The binder covers a face of Photobacterium thymidylate kinase made of several strands and their neighbouring loops, where charged side chains lie among aromatic and aliphatic ones. It is an antibody Fv, with heavy and light chain residues marked H: and L: and numbered sequentially along each chain. Residues without a prefix belong to the target. Every structure here is modelled, and every binding outcome is a prediction drawn from the modelled interface, not a measurement.

Target sequence: MVLSECRQLMSQHSFVEARLVHDFLSAGWSIHFIDYEGNDVPLTDTYGIPCSFDSLKQAEDQVNQVGECPVRIDSLFRFAER

Starting design: VH: EVQLEQSGAELMKPGASVKISCKATGYNLFFDNIEWIKQRPGHSLEWIGEIFFGIDLTYYNEKVKGKVTFTADASSNTAYMQLSSLTSEDSAVYYCARDYLGDSYWGQGTTLTVSS VL: DIELTQSPATLSVTPGDSVSLSCRASQSVGRLLHWYQQKSHESPRLLIKYARVLASGIPSRFSGSGSGTDFTLSINSVETEDFGVYFCQQNEDNTYTFGGGTKLDIK

Backbone model:
């Protein structure tokens, strides 16, 4: 979901929290909003590719530009799921 | 399928140290997190802390400062929690768990008994 | 420090009864309250996340409600596999706090 859509949903109080997810392969951080239905709503570019930030602070700053919500760290990298 | 398999029960004397293991399968531990939780008999669950090995972030509950150390071994995909200077208050079941995007997965627990 | 107070401590029921379990937070946690079930000799299992959302594989007889400080777990028509201890847990303040638990016993 692109930034403008996330801002609109945040203004409607649609997110319970933001999860900052580290991707080891890209060495970057992505932002995943969780809505009140428990759905994962990643912040993406216009092609649907998750946005990547060089640091935790840059990712936190981007969440603050979307709106105010609780922020928590996750890790997202799997070689295999079974 | 994500699975967390913990080491077996431990019987220890006061003042000793113990290392509890948590082996992960279905994902690479070094690119994810582990939560550690304590449950004394007849008591609620107590969060011990969490570790993100791949980014060197560790958070301990203030109540366990100096008691607990988290480590891991990449070759065996295994996390460890070491408890030092054991007392009877450390007698509990200890769980490792994974929290990802609001979903949680738990090991089977490791019972520690500290008895004189 | 956020404290979670669960009531009652023990609830004795027969299968088929409907029950409600209470969890009260000492300050607002918004929707960042979760419910766990622990059966005898088992590890805890996530039951309800974000106060109201059923975790994967959880039967629809379980439901959650509340926001802020007052939360309720409801079981419509208790089954024999539902007996055990129920914990609420919050993570609004980047710590993890569990309530004292409610034991659901067979009458």
């Amino acid at each position: 979901m692109v930034l403008s859509e996330c801002r609109q949903l945040m203004s409607q109080h649609s997110f319970v929290e933001a999860r900052l997810v580290h991707d080891f392969l890209s060495a970057g951080w992505s932002i995943h909003f969780i809505d009140y239905e428990g759905n994962d709503v990643p912040l993406t570019d216009t092609y649907g590719i998750p946005c990547s930030f060089d640091s935790l602070k840059q990712a936190e700053d981007q969440v603050n530009q979307v709106g105010e919500c609780p922020v928590r760290i996750d890790s997202l990298f799997r070689f295999a799921e079974r | 399928e994500v699975q967390l398999e913990q080491s077996g029960a431990e019987l220890m004397k006061p003042g000793a140290s113990v290392k509890i293991s948590c082996k992960a399968t279905g994902y690479n531990l070094f690119f994810d997190n582990i939560e550690w939780i304590k449950q004394r008999p007849g008591h609620s669950l107590e969060w011990i802390g969490e570790i993100f090995f791949g980014i060197d972030l560790t958070y301990y509950n203030e109540k366990v400062k100096g008691k607990v150390t988290f480590t891991a071994d990449a070759s065996s995909n295994t996390a460890y929690m070491q408890l030092s200077s054991l007392t009877s208050e450390d007698s509990a079941v200890y769980y490792c768990a994974r929290d990802y995007l609001g979903d949680s997965y738990w090991g089977q627990g490791t019972t520690l008994t500290v008895s004189s | 420090d956020i404290e979670l107070t669960q009531s009652p401590a023990t609830l004795s029921v027969t299968p088929g009864d409907s029950v409600s379990l209470s969890c009260r937070a000492s300050q607002s946690v918004g929707r960042l309250l979760h419910w766990y079930q622990q059966k005898s000799h088992e590890s805890p299992r996530l039951l309800i996340k974000y106060a109201r959302v059923l975790a994967s594989g959880i039967p629809s007889r379980f439901s959650g409600s509340g926001s802020g400080t007052d939360f309720t777990l409801s079981i419509n028509s208790v089954e024999t596999e539902d007996f055990g201890v129920y914990f609420c847990q919050q993570n609004e303040d980047n710590t993890y706090t569990f309530g004292g638990g409610t034991k659901l016993d067979i009458k």

Each variant is built on the baseline, the best design so far, and compared with it.

For H:R98S, L:Y50W and L:T95R together, the predicted change in binding is a decrease. In the baseline, L:Tyr50 rests against Val16, Glu17 and Ile34 and hydrogen bonds to Glu17. H:Arg98 sits near the like-charged Arg78, and L:Thr95 has no lasting contact. The variant cannot be placed reliably, so its contacts are unknown, but tryptophan is bulkier than tyrosine and lacks its hydroxyl.

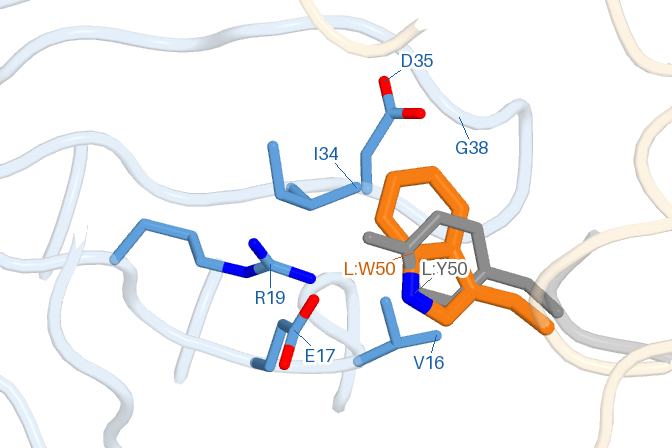
L:Y50W laid onto the baseline pose near Val16, Glu17, Arg19 and Ile34, with the old side chain gray, the new one orange and target residues blue. Throughout, dashed lines are the polar contacts of just the one model drawn; the text goes by what most predictions agree on, which may be fewer bonds.

The combination of H:N28K, H:D99L and L:Y50F is expected to weaken the complex. Again the pose is uncertain. Leucine cannot keep the salt bridge from H:Asp99 to Arg19, and phenylalanine cannot hydrogen bond to Glu17, so either loss could be responsible. H:Asn28 has no steady contact to lose.

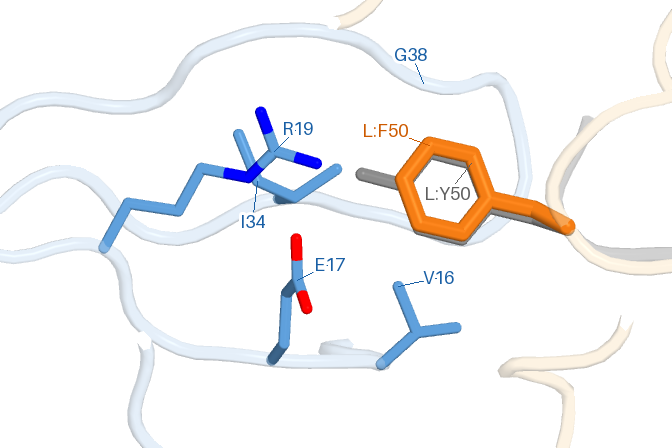
L:Y50F beside Val16, Glu17, Arg19 and Ile34.

Carrying H:Y100W, L:N91L and L:N94D, the binder is essentially unchanged in predicted binding. H:Tyr100 lies against Asp74 and Leu76, and the larger tryptophan also reaches Ser75 and Arg78. The light chain positions hardly touch the target before or after, while L:Tyr96 loses its hydrogen bond to Arg72. Gain and loss may cancel, and the baseline stays.

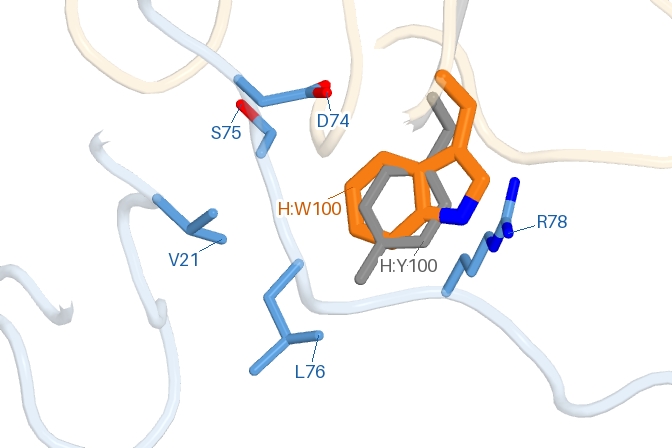
H:Y100W beside Asp74, Ser75, Leu76 and Arg78.

The H:Y27A, H:Y59I variant is modelled to bind about as well as the baseline. H:Tyr27 only grazes Arg78 and Ala80, and the alanine settles against Phe77. H:Tyr59 brushes Ile73, which isoleucine no longer does, and H:Arg98 is no longer close to Arg78. Neither ring seems to contribute much in this pose, and the mutations are not kept.

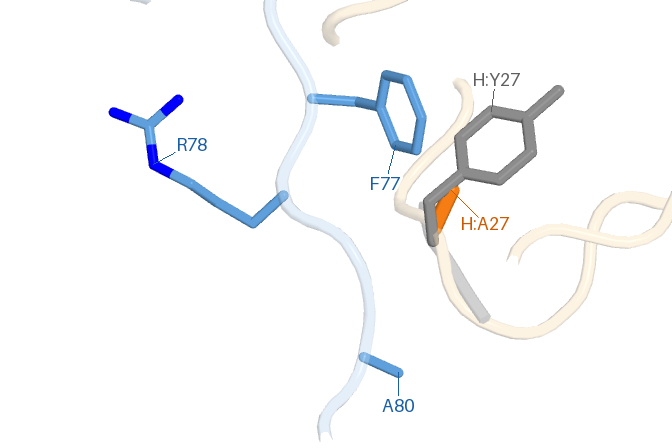
H:Y27A near Phe77, Arg78 and Ala80.

After H:F31N, H:L101G, L:Y50F and L:N91V, the binder is predicted to bind more loosely. No dependable pose emerges. Asparagine puts a polar group where H:Phe31 meets Phe24, Phe77 and Phe79, glycine removes the side chain lying against Arg19, and L:Tyr50 loses its hydroxyl. These possible costs cannot be separated from each other or from the change at the peripheral L:Asn91.

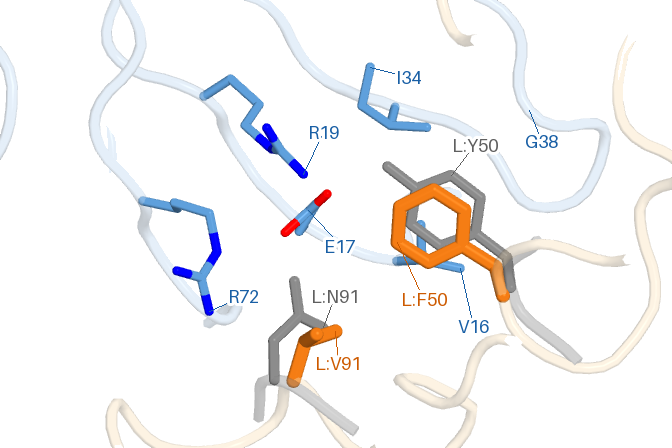
L:Y50F and L:N91V laid onto the baseline pose near Glu17, Arg19, Ile34 and Arg72.

The H:D32S, H:Y100E variant is expected to show stronger binding than the baseline. H:Asp32 barely reaches Ser75, whereas serine hydrogen bonds to both its side chain and its backbone. The backbone of H:Asp99 now bonds to Ser75 too. H:Glu100 keeps the contact with Leu76 but gives up Asp74, and H:Arg98 is no longer near Arg78. A small, neutral hydroxyl plausibly suits this loop better than a carboxylate, though the credit belongs to the pair. Both mutations enter the baseline.

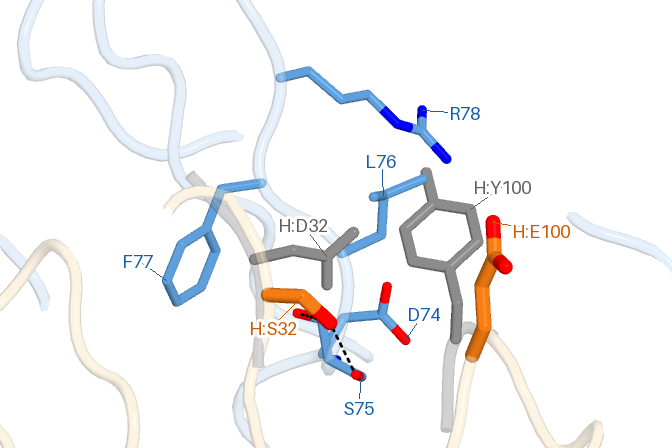
H:Y100E and H:D32S along the stretch from Asp74 to Arg78.

With H:N28L, H:N33S and H:G102Q, predicted binding increases. None of the new side chains holds a steady contact, and H:Asn33's hydrogen bonds to Ser75 are lost, as are backbone bonds from H:Asp99 to Ser75 and H:Leu101 to Asp74. Elsewhere, H:Leu101 moves from Arg19 to Ile34, and L:Tyr50 gains a hydrogen bond to Arg19, which now lies near the like-charged L:Lys49. The benefit may be indirect, since the mutated residues' own contacts do not explain it. This variant becomes the baseline.

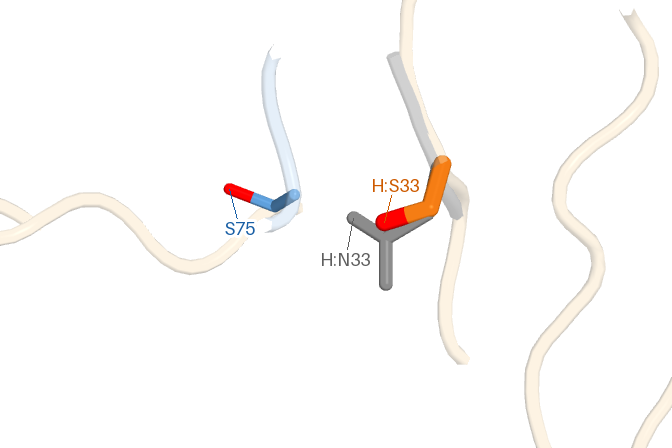
H:N33S next to Ser75.

Together, H:F30Y, H:G54Q and L:Y50S are expected to weaken the complex greatly. The model finds no trustworthy placement. Serine is probably too short to cover Val16, Glu17, Ile34 and Gly38 or to reach Glu17 and Arg19 as L:Tyr50 does. The added hydroxyl at H:30, beside Phe24, and the new side chain at H:54 may also contribute.

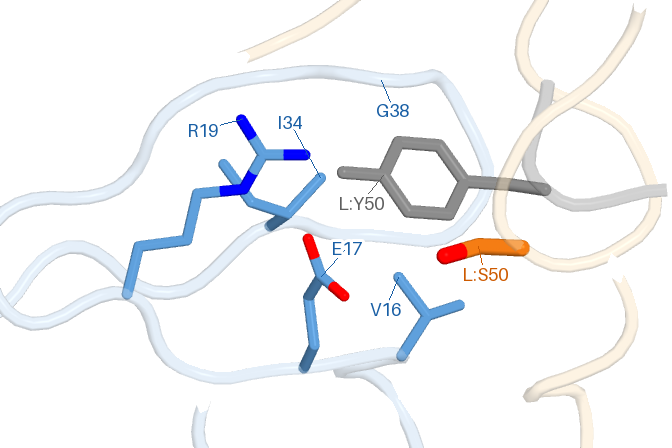
L:Y50S near Val16, Glu17, Arg19, Ile34 and Gly38.

Carrying H:F31L, H:S33Q, H:F52W and H:I55F, the binder is severely impaired in predicted binding. Its pose is unresolved. In the baseline, H:Phe31 touches Phe24 and Phe77, H:Phe52 lies on Ile73 and Asp74, and H:Ile55 meets His22 and Trp29. Enlarging H:33, H:52 and H:55 at once may crowd this part of the interface.

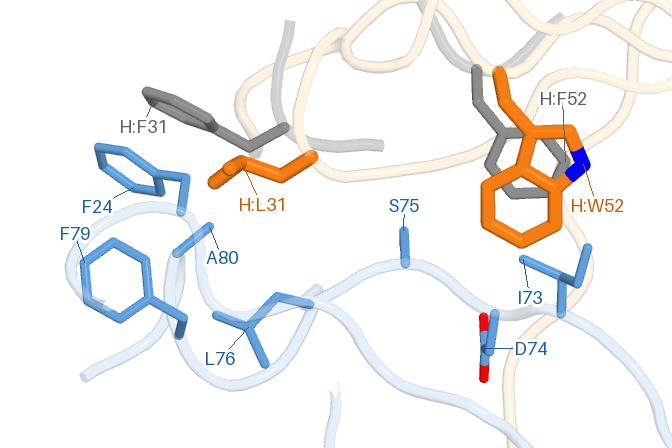
H:F52W and H:F31L near Phe24, Ile73, Asp74 and Phe79.

The H:F31A, H:F52L, H:I55P variant is predicted to bind the target worse. Each new residue keeps its predecessor's partners. H:Ala31 adds a backbone hydrogen bond with Phe77, H:Leu52 also touches Ser75, and H:Leu101 returns to Arg19. However, H:Asp99 loses its salt bridge with Arg19. That loss, or a poorer fit of leucine where a flat ring lay, could account for the result.

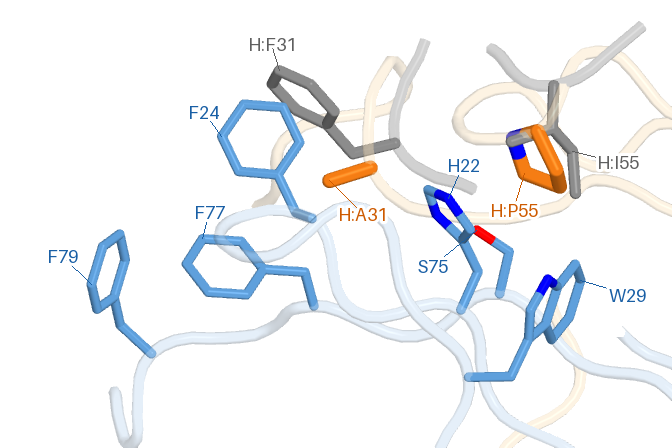
H:F31A and H:I55P near His22, Phe24, Trp29 and Phe77.

After H:S33A, H:L57M, L:K49I and L:Y50F, the binder is expected to bind far more loosely. H:Ala33 gains contact with Ser75, H:Met57 reaches the target's Leu56 and Ile73, and L:Ile49 removes a positive charge near Arg19. L:Phe50 keeps the tyrosine's packing but not its hydrogen bonds to Glu17 and Arg19. The salt bridge from H:Asp99 to Arg19 also goes, as does L:Arg31's contact with Val16. The added packing apparently cannot replace these polar links.

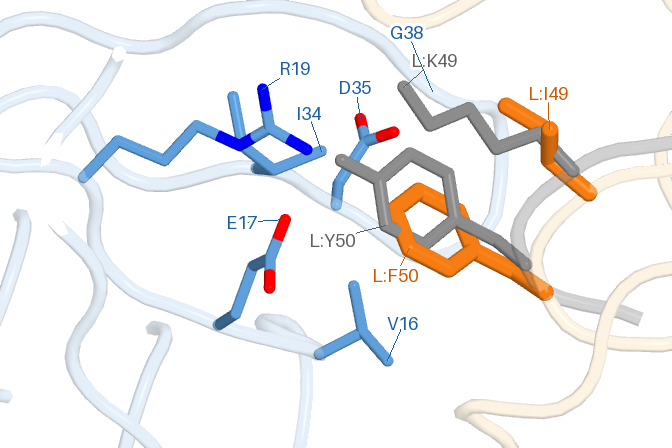
L:Y50F and L:K49I near Val16, Glu17, Arg19 and Ile34.

The H:F52K, H:G54I variant is predicted to show much weaker binding than the baseline. Lysine hydrogen bonds to the Ile73 backbone but loses the ring's packing on Ile73 and Asp74. H:Ile54 presses against His22 and Ser75, where glycine made no steady contact. The pose shifts and H:Ile55 leaves His22, suggesting that the missing ring, the added bulk or both unseat this loop.

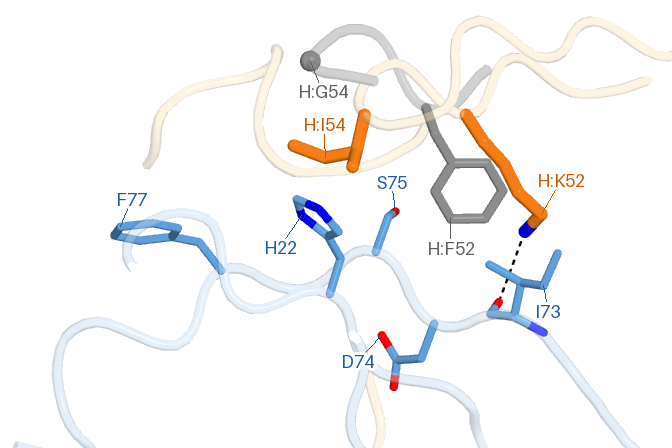
H:F52K and H:G54I near His22, Ile73, Asp74 and Ser75.

For H:F30I, H:F31A, H:L101V and L:E92L, the computed change in binding is an increase. H:Ile30 largely withdraws from Phe24, while H:Ala31 still touches Phe24 and Phe77. Nearby, H:Gly26 gains a backbone hydrogen bond with Phe79, and H:Tyr27 settles against Leu76 and Arg78. Smaller side chains may let this heavy chain loop approach more closely. H:Val101 contacts Arg19 as well as Ile34, and L:Leu92 gives Pro70 a nonpolar partner where glutamate only grazed it. No mutation is tested alone, and all four join the baseline.

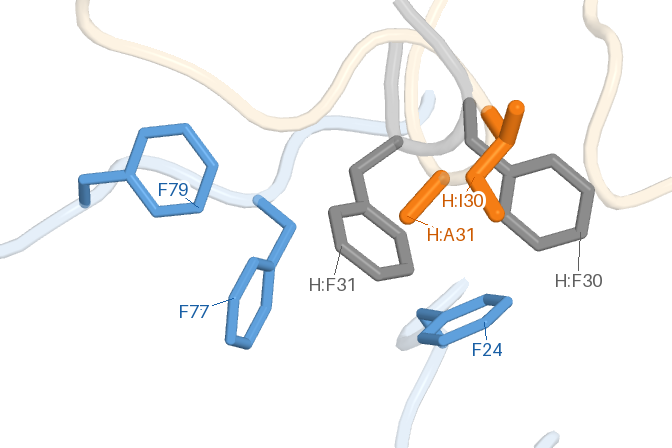
H:F31A and H:F30I beside Phe24, Phe77 and Phe79.

The set H:F52L, H:I55P and L:R52S is expected to weaken the complex. Leucine and proline keep the old partners, with leucine adding Ser75. L:Ser52 only brushes Tyr36, and H:Gln102 gains contact with Gly38. Yet H:Gly26 and H:Tyr27 lose their hold on Leu76, Arg78 and Phe79. The same heavy chain pair appeared in an earlier setback, which casts suspicion on it.

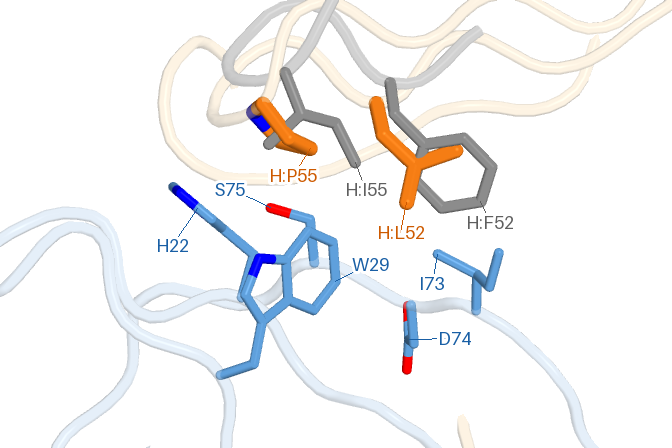
H:F52L and H:I55P near His22, Trp29, Ile73 and Asp74.

Carrying H:G54A, H:I55P and L:N91S, the binder is about level with the baseline in predicted binding. H:Ala54 touches Phe24, and its backbone hydrogen bonds to His22 and Ser75. H:Pro55 stays on His22 and Trp29, and L:Ser91 remains peripheral. Arg72 trades its salt bridge with H:Glu50 for one with H:Glu35, while the hydrogen bonds from L:Tyr96 to Arg72 and H:Gly26 to Phe79 disappear. Proline seems tolerable here, making H:F52L the likelier culprit in the variants that paired them. The baseline is retained.

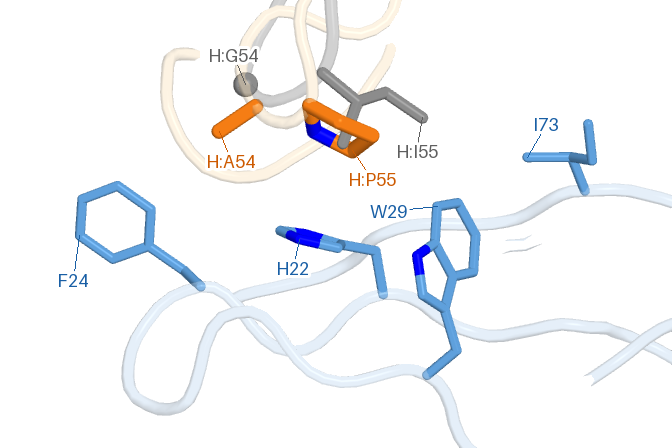
H:I55P and H:G54A near His22, Phe24, Trp29 and Ile73.

The best design overall carries H:N28L, H:F30I, H:F31A, H:D32S, H:N33S, H:Y100E, H:L101V, H:G102Q and L:E92L. It is predicted to bind far better than the starting design, with moderate confidence in the modelled interface.

Final design: VH: EVQLEQSGAELMKPGASVKISCKATGYLLIASSIEWIKQRPGHSLEWIGEIFFGIDLTYYNEKVKGKVTFTADASSNTAYMQLSSLTSEDSAVYYCARDEVQDSYWGQGTTLTVSS VL: DIELTQSPATLSVTPGDSVSLSCRASQSVGRLLHWYQQKSHESPRLLIKYARVLASGIPSRFSGSGSGTDFTLSINSVETEDFGVYFCQQNLDNTYTFGGGTKLDIK

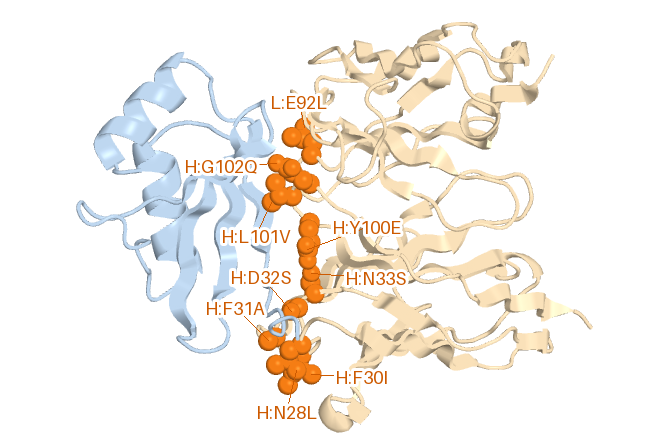
The final complex, with the target pale blue, the binder pale orange and side chains that differ from the start shown as orange spheres.

On this target, the predictions favor a tyrosine at L:50, with its ring on Val16, Glu17 and Ile34 and its hydroxyl serving Glu17 and Arg19. They also favor phenylalanine at H:52 over Ile73 and Asp74, with a compact nonpolar residue at H:55 against His22 and Trp29. Every variant replacing L:Tyr50 or H:Phe52 fares worse, although each carries other mutations too.

Along the loop from Ser75 to Phe79, the favored design combines backbone hydrogen bonds with small residues, H:Ala31 and H:Ser32, while H:Tyr27 and H:Leu28 supply packing. Aliphatic side chains at H:101 and L:92 cover Ile34 and Pro70. Charges are matched in the final model: H:Glu50 and H:Asp99 pair with Arg72, H:Glu100 with Arg78, and H:Arg98 with Asp74.

The predictions argue against removing the L:50 hydroxyl, swapping the H:52 ring, putting a side chain much larger than alanine at H:54, or giving up polar links to Glu17 and Arg19 for extra packing.